# Fitting an antibody Fv to a transposase IS4-like domain-containing protein

This site on a transposase IS4-like domain-containing protein poses a mixed chemical problem. Its strands and loops place charged side chains beside aliphatic and aromatic ones, so a binder must cover greasy surface without stranding a charge away from water. Every structure and outcome here comes from computation, and none from a lab measurement.

Target sequence: MQFLLRVRKTFRVETIRAYKPTHPYVKRNNLVSILTRKEICQYIEFVDEEGTTFHLLTNRLDLSETKILETYKNRWYIELFFKWIKQHLRVNHLFSHSPKGIWNQMFITLITFALI

Starting binder: VH: DVQLQESGPSLVKPSQTLSLTCSVTGDSITYMPWSWIRKFPGNRLEYMGYVNSSGYPYYNPSLKSRISITRDTSKNQYYLDLNSVTTEDTATYYCANDYFVYWGQGTLVTVSA VL: DIVLTQSPATLSVTPGNSVSLSCRASQSVGKALHWYQQKSHESPRLLIKAASILDSGIPSRFSGSGSGTDFTLSINSVETEDFGMYFCQQIYTENATFGGGTKLEIK

Computed backbone of the complex, before any changes:
Amino acid sequence: MQFLLRVRKTFRVETIRAYKPTHPYVKRNNLVSILTRKEICQYIEFVDEEGTTFHLLTNRLDLSETKILETYKNRWYIELFFKWIKQHLRVNHLFSHSPKGIWNQMFITLITFALI
Amino acid sequence: DVQLQESGPSLVKPSQTLSLTCSVTGDSITYMPWSWIRKFPGNRLEYMGYVNSSGYPYYNPSLKSRISITRDTSKNQYYLDLNSVTTEDTATYYCANDYFVYWGQGTLVTVSA
Amino acid sequence: DIVLTQSPATLSVTPGNSVSLSCRASQSVGKALHWYQQKSHESPRLLIKAASILDSGIPSRFSGSGSGTDFTLSINSVETEDFGMYFCQQIYTENATFGGGTKLEIK
Repeated sequence: MQFLLRVRKTFRVETIRAYKPTHPYVKRNNLVSILTRKEICQYIEFVDEEGTTFHLLTNRLDLSETKILETYKNRWYIELFFKWIKQHLRVNHLFSHSPKGIWNQMFITLITFALI
Repeated sequence: DVQLQESGPSLVKPSQTLSLTCSVTGDSITYMPWSWIRKFPGNRLEYMGYVNSSGYPYYNPSLKSRISITRDTSKNQYYLDLNSVTTEDTATYYCANDYFVYWGQGTLVTVSA
Repeated sequence: DIVLTQSPATLSVTPGNSVSLSCRASQSVGKALHWYQQKSHESPRLLIKAASILDSGIPSRFSGSGSGTDFTLSINSVETEDFGMYFCQQIYTENATFGGGTKLEIK
């Protein structure tokens, strides 16, 4: 099963091999092992434009730093969008209506999100 | 399924440049670092260096004045150039990914007058 | 550079017996150590990743243990196809150095 996850700073990993980062936002790019898994993983630490540090873990050893960041960034925008929808439009109430009504409401919400 | 294949001359004269190609199939070389390793007569293995997914190289300090590792992403190939060879550079040369899970079959290069 | 010292240099064993091969690092490499088998005229075959993780398709009679500086490859009940060279490699540093090897041969 493939994964790309944000982990906490305190998540325990053992460094197997460290590479010098190539992407400007990446501060650490390591192969690691995890006590609970029988596989080697890729561990990425990056700092975004706002100074927020992210700790990413993936078993996708076929991905470059840039591709990992792009994949995570795309998922992050989707998660923020749905969190914003839940907070502002009470999506649980929307799901009591027809599928057409739900899609129309989400489309208006999407336009509002894009204008922010 | 990733496969690696070394190619190049089997005989090189002293003072010349040894040039090898690794052809990679089954995955793009832009997605992980790729390395060269050699095995001398007498079964000693030496790590030579890598080129990473962005094209940045690392070289074994014992070789860094003579070695170049480069790539051509359009051909999905990466290369070893070793300058000013001597008979002590006679070895079987392997390409591998720099996680060491995929290896080529190896190619013997003899340095002889 | 991290020097890996493998011992013994040659190990003679009767098929069916168990053996242990040693790899000692000049400084700690954590668990960043691979084990390989290499038979004549073949590329190295990865057996054990990160000190103790058996690579896919490798028989369960192979196992690895250790961390830091002292590592062991164990072969439980050696079979005739197991004879050949065994190498350790540390990958902790960018210069991923190899040990000198242990030759496993029939007694």

Binder residues carry the label VH or VL and are numbered sequentially along each chain, not by an antibody scheme. Each design is compared with the parent sequence, meaning the best one so far.

## 1. VH F100Q

What's the verdict on VH F100Q?

Prediction: Unfavourable, with far weaker binding. In CDR-H3, VH F100 rests against target R17, whereas the glutamine variant cannot be placed reliably on the target. A flexible polar amide is probably a poor substitute for a flat ring beside arginine.

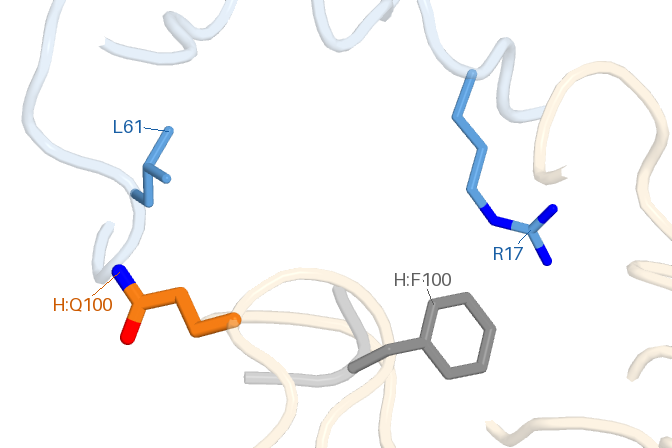
VH F100Q overlaid on the parent's pose, with the old side chain gray, the new one orange, and target R17 and L61 blue. Dashes in these pictures mark polar contacts in a single prediction; the text counts only contacts that most of the models share.

## 2. VH S54N

Does VH S54N make this Fv a better binder?

Prediction: Yes, it does. VH S54 in CDR-H2 touches target T22 and hydrogen-bonds to it. Asparagine keeps the contact but loses the bond in this model, so the contacts do not explain the gain. The swap joins the parent sequence.

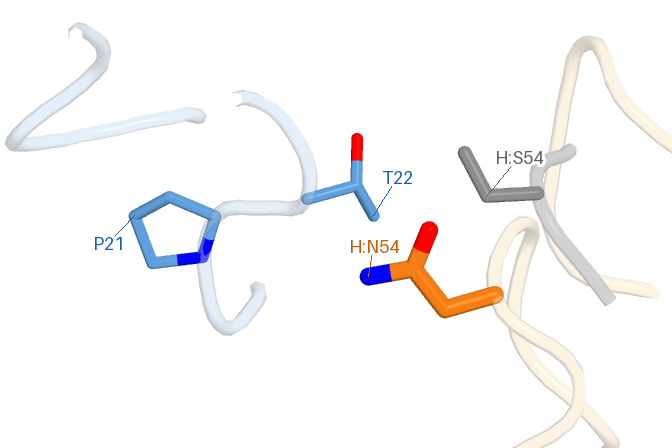
VH S54N beside target P21 and T22.

## 3. VH D98T

Claim: the VH D98T variant and the parent sequence bind about equally. True or false?

Prediction: False; the variant binds far worse. VH D98 in CDR-H3 forms a salt bridge with target R17 and lies against target Y19, making hydrogen bonds to it that include a backbone bond. Threonine gives no dependable binding geometry, plausibly because a neutral, branched side chain cannot sustain this network.

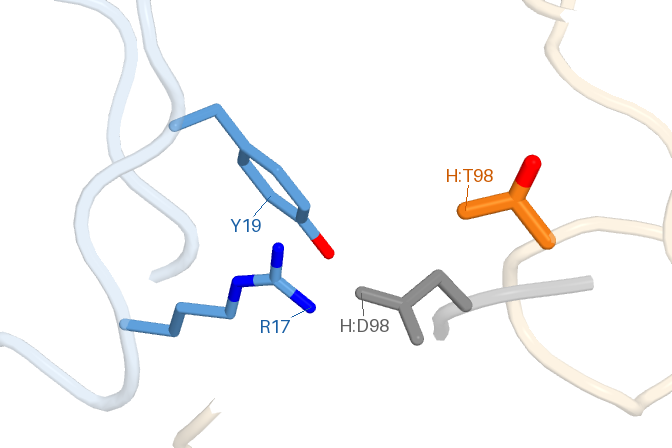
VH D98T with target R17 and Y19.

## 4. VL A96V

Does VL A96V give better affinity than the parent sequence has?

Prediction: No, poorer affinity. Both alanine and valine at this CDR-L3 position only graze target R17. Elsewhere, VH N54 gains a hydrogen bond to target T22, while VH F100 loses its packing against target R17. The added bulk may act indirectly, by shifting its neighbours.

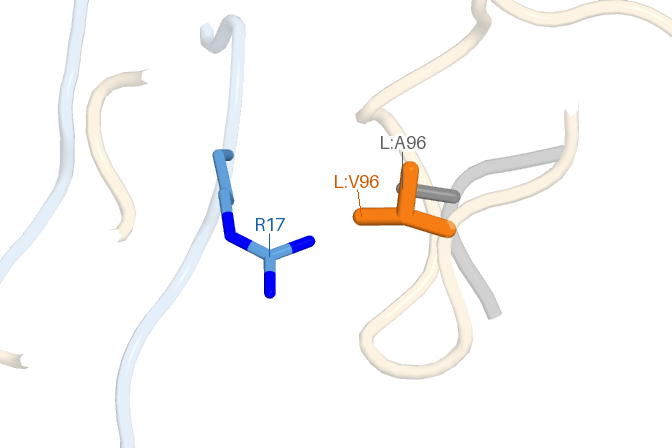
VL A96V near target R17.

## 5. VH V101D

What's the verdict on VH V101D?

Prediction: Favourable, as binding improves. Neither residue at this CDR-H3 position keeps steady contact with the target. However, VH Y47 gains a hydrogen bond to target R17, and VH D27 no longer sits near the like charge of target D62. A small repositioning of the binder may explain the benefit, and the swap is carried forward.

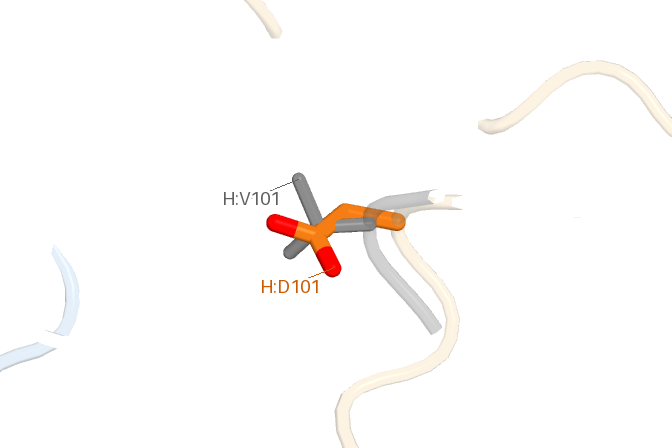
VH V101D, with no target residue close enough to be drawn.

## 6. VH Y99F/VL A50V

Does VH Y99F/VL A50V make this Fv a better binder?

Prediction: No, a far worse one. VH Y99 in CDR-H3 nestles against target Y19, L31 and L61, while VL A50 in CDR-L2 meets target I16 and I40. With both swaps, no convincing complex emerges. The lost hydroxyl, crowding by valine, or both could be responsible.

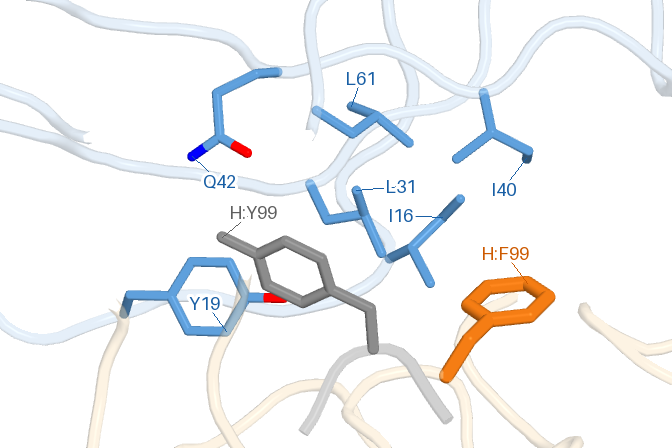
VH Y99F, shown with target I16, Y19, L31, I40, Q42 and L61.

## 7. VH Y31S/VL A96V

Claim: the VH Y31S/VL A96V variant and the parent sequence bind about equally. True or false?

Prediction: False; the variant binds better. In the parent, VH Y31 of CDR-H1 leans on target K67, whereas the smaller serine lightly brushes target D62, L63 and S64. VL position 96 still only grazes target R17, and VH Y47 loses its hydrogen bond to that arginine.

A small polar residue may suit this largely polar target loop. Still, VH Y31S is never tested alone, and the setback from VL A96V comes in an earlier parent, so neither swap can take the credit. Both are kept.

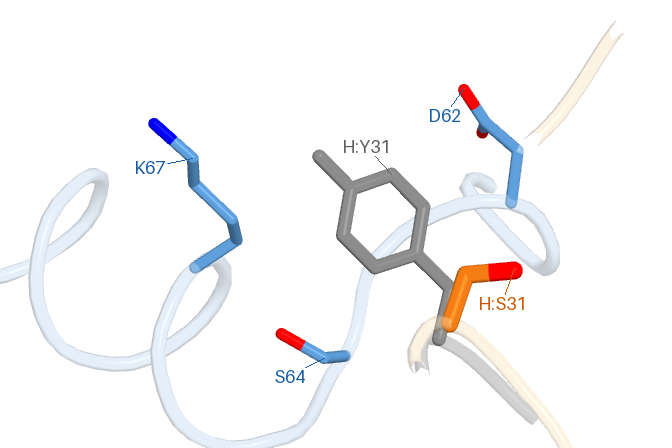
VH Y31S near target D62, S64 and K67.

## 8. VH D98Y

Does VH D98Y give better affinity than the parent sequence has?

Prediction: No, far poorer affinity. The swap removes the aspartate that pairs with target R17 and hydrogen-bonds to target Y19, and the binder's placement becomes uncertain. Like threonine, tyrosine lacks the negative charge, and its ring may also be too large here.

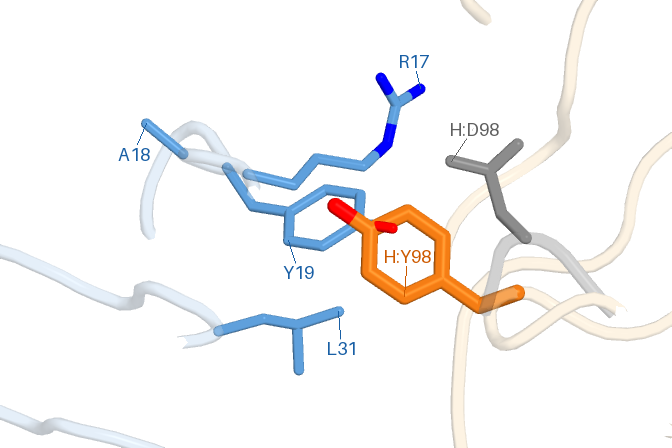
VH D98Y overlaid on the parent's pose, with target R17, A18, Y19 and L31.

## 9. VH Y50W

What's the verdict on VH Y50W?

Prediction: Unfavourable, with much weaker binding. VH Y50 in CDR-H2 makes only glancing contact with target R17 and Y19 in the parent, yet tryptophan leaves no reliable fit. Its wider ring may disturb the arrangement around these two target residues.

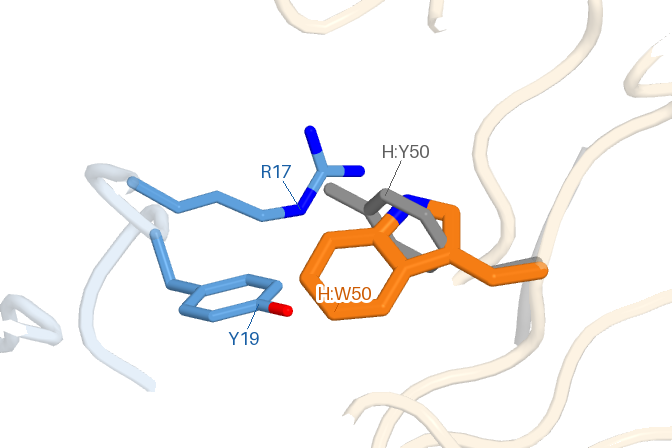
VH Y50W overlaid on the parent's pose, with target R17 and Y19.

## 10. VL I53P

Does VL I53P make this Fv a better binder?

Prediction: No, a much worse one. VL I53 in CDR-L2 lies against target K38 and E39, charged residues that also offer hydrocarbon surface. The proline variant has no well-defined position on the target. Proline restricts the backbone and removes its amide hydrogen, so it may distort the loop as well as reduce packing.

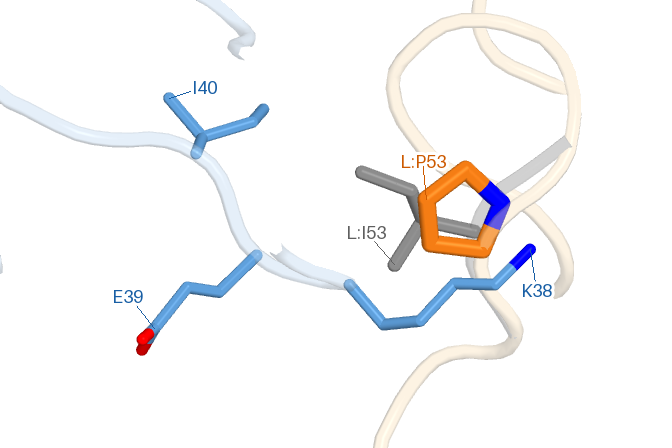
VL I53P overlaid on the parent's pose, with target K38, E39 and I40.

## 11. VH Y99W/VL Y92I

Claim: the VH Y99W/VL Y92I variant and the parent sequence bind about equally. True or false?

Prediction: False; the variant binds far worse. VH Y99 covers target Y19, L31 and L61, while VL Y92 in CDR-L3 skims target T15 and I16. The variant yields no trustworthy complex. Both designs that replace VH Y99 fare badly, which hints at a preference for tyrosine, but each carries a second swap that could be to blame.

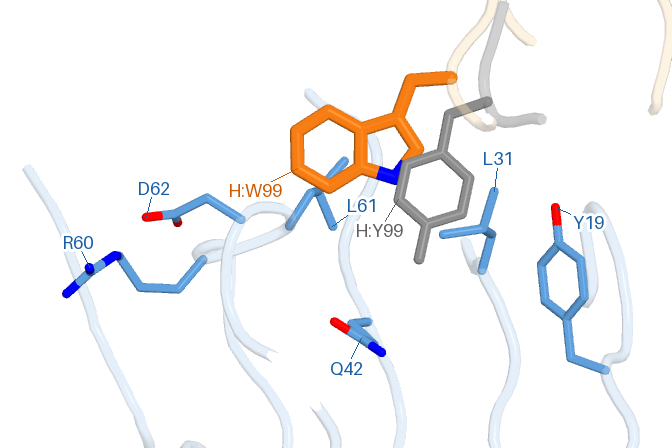
VH Y99W overlaid on the parent's pose, with target residues including Y19, L31 and L61.

## 12. VH S53I

Does VH S53I give better affinity than the parent sequence has?

Prediction: No, much poorer affinity. VH S53 in CDR-H2 scarcely reaches target T22, whereas isoleucine presses against it. That added contact does not explain the loss, though a bulky hydrophobic group may be awkward in this polar loop.

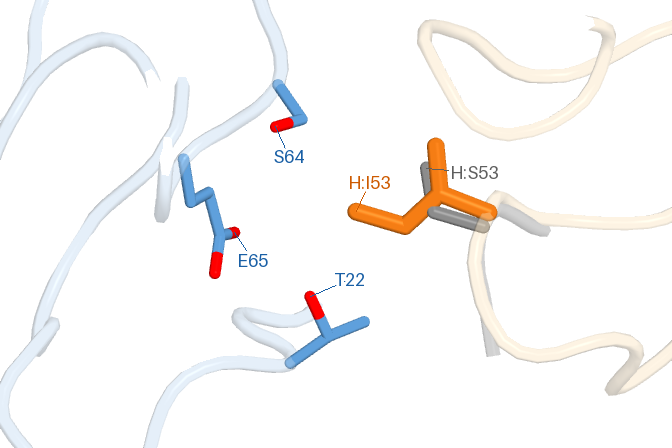
VH S53I with target T22, S64 and E65.

## 13. VL G30N

What's the verdict on VL G30N?

Prediction: Unfavourable, with far weaker binding. VL G30 in CDR-L1 sits just within reach of target E14, and with asparagine the binding mode is unresolved. Glycine may permit a backbone shape or a close approach that a side chain hinders.

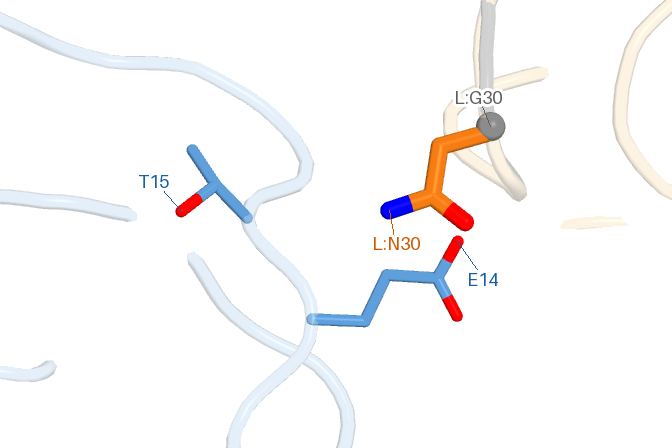
VL G30N overlaid on the parent's pose, with target E14 and T15.

## 14. VH D98E

Does VH D98E make this Fv a better binder?

Prediction: No, a far worse one. Glutamate keeps the charge, yet no credible arrangement replaces aspartate's bonds to target R17 and Y19. Together with the threonine and tyrosine results, this suggests that the position needs both a negative charge and aspartate's short reach.

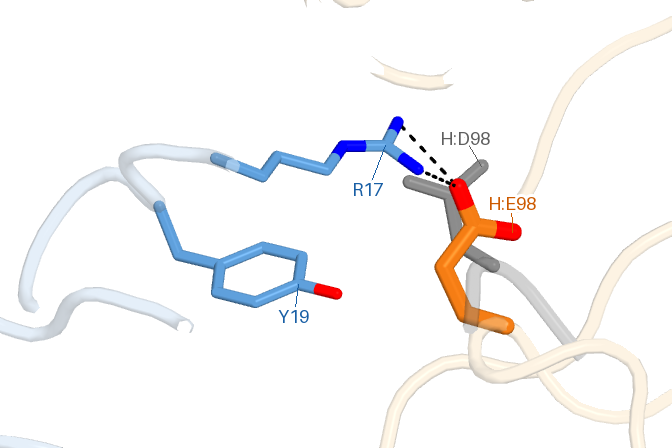
VH D98E with target R17 and Y19.

## 15. VL K31R

Claim: the VL K31R variant and the parent sequence bind about equally. True or false?

Prediction: True, about equally. Both residues at this CDR-L1 position lie against target E14. Arginine trades a backbone hydrogen bond with that glutamate for a salt bridge, and VH D98 gains packing against target Y19. These changes may roughly cancel, and the parent sequence keeps its lysine.

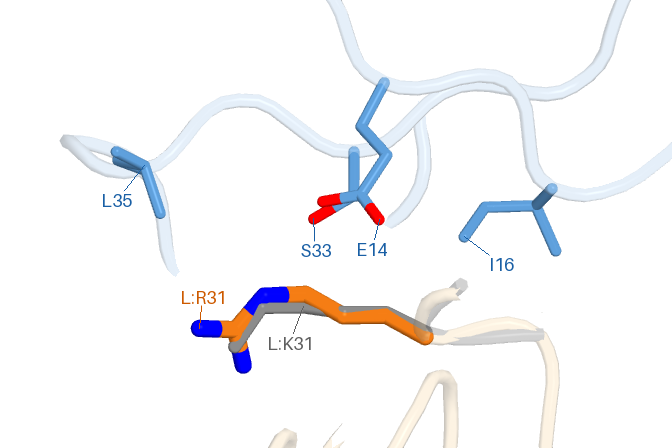
VL K31R with target E14, I16, S33 and L35.

## What this target wants from a binder

The best overall is design 7, which carries VH Y31S/S54N/V101D and VL A96V. It is predicted to bind far better than the starting binder, with a confidently modelled interface.

Final binder: VH: DVQLQESGPSLVKPSQTLSLTCSVTGDSITSMPWSWIRKFPGNRLEYMGYVNSNGYPYYNPSLKSRISITRDTSKNQYYLDLNSVTTEDTATYYCANDYFDYWGQGTLVTVSA VL: DIVLTQSPATLSVTPGNSVSLSCRASQSVGKALHWYQQKSHESPRLLIKAASILDSGIPSRFSGSGSGTDFTLSINSVETEDFGMYFCQQIYTENVTFGGGTKLEIK

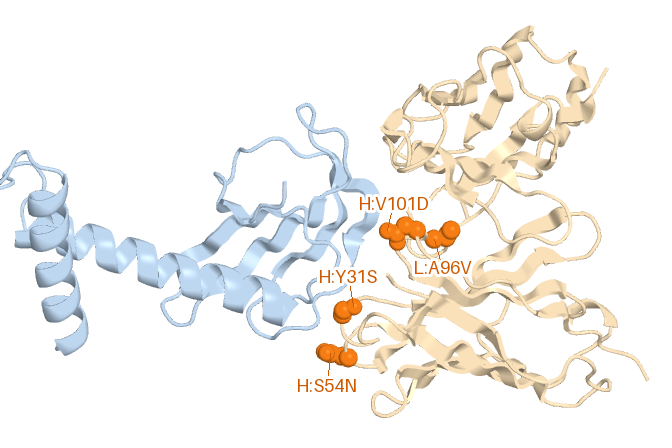
The whole final complex, with the target pale blue, the binder pale orange, and side chains that differ from the start as orange spheres.

The predictions favour an interface centred on target R17 and Y19. Aspartate at VH 98 bonds to both, while VL I91, T93 and E94 hold the arginine through backbone hydrogen bonds. VH P33 and the ring of VH Y99 cover target Y19, with that ring also reaching target L31 and L61.

Around this centre, the favoured design sets small VL A32 and A50 against target I16, and VL K49 and A50 against target I40. Aliphatic VL I53 meets target K38 and E39. Lysine or arginine serves at VL 31 beside target E14. Asparagine is preferred to serine at VH 54, where it hydrogen-bonds to the backbone of target T22 in the final model. Aspartate at VH 101 appears to help indirectly, and VH S31 and VL V96 are supported only as a pair.

The predictions argue against replacing VH D98, even with glutamate, and against glutamine at VH 100 or proline at VL 53. They also favour keeping VH Y99, though that evidence comes from paired swaps. Avoid assuming that light contact means spare room: the larger residues tried at VH 50, VH 53 and VL 30 all sharply weaken predicted binding.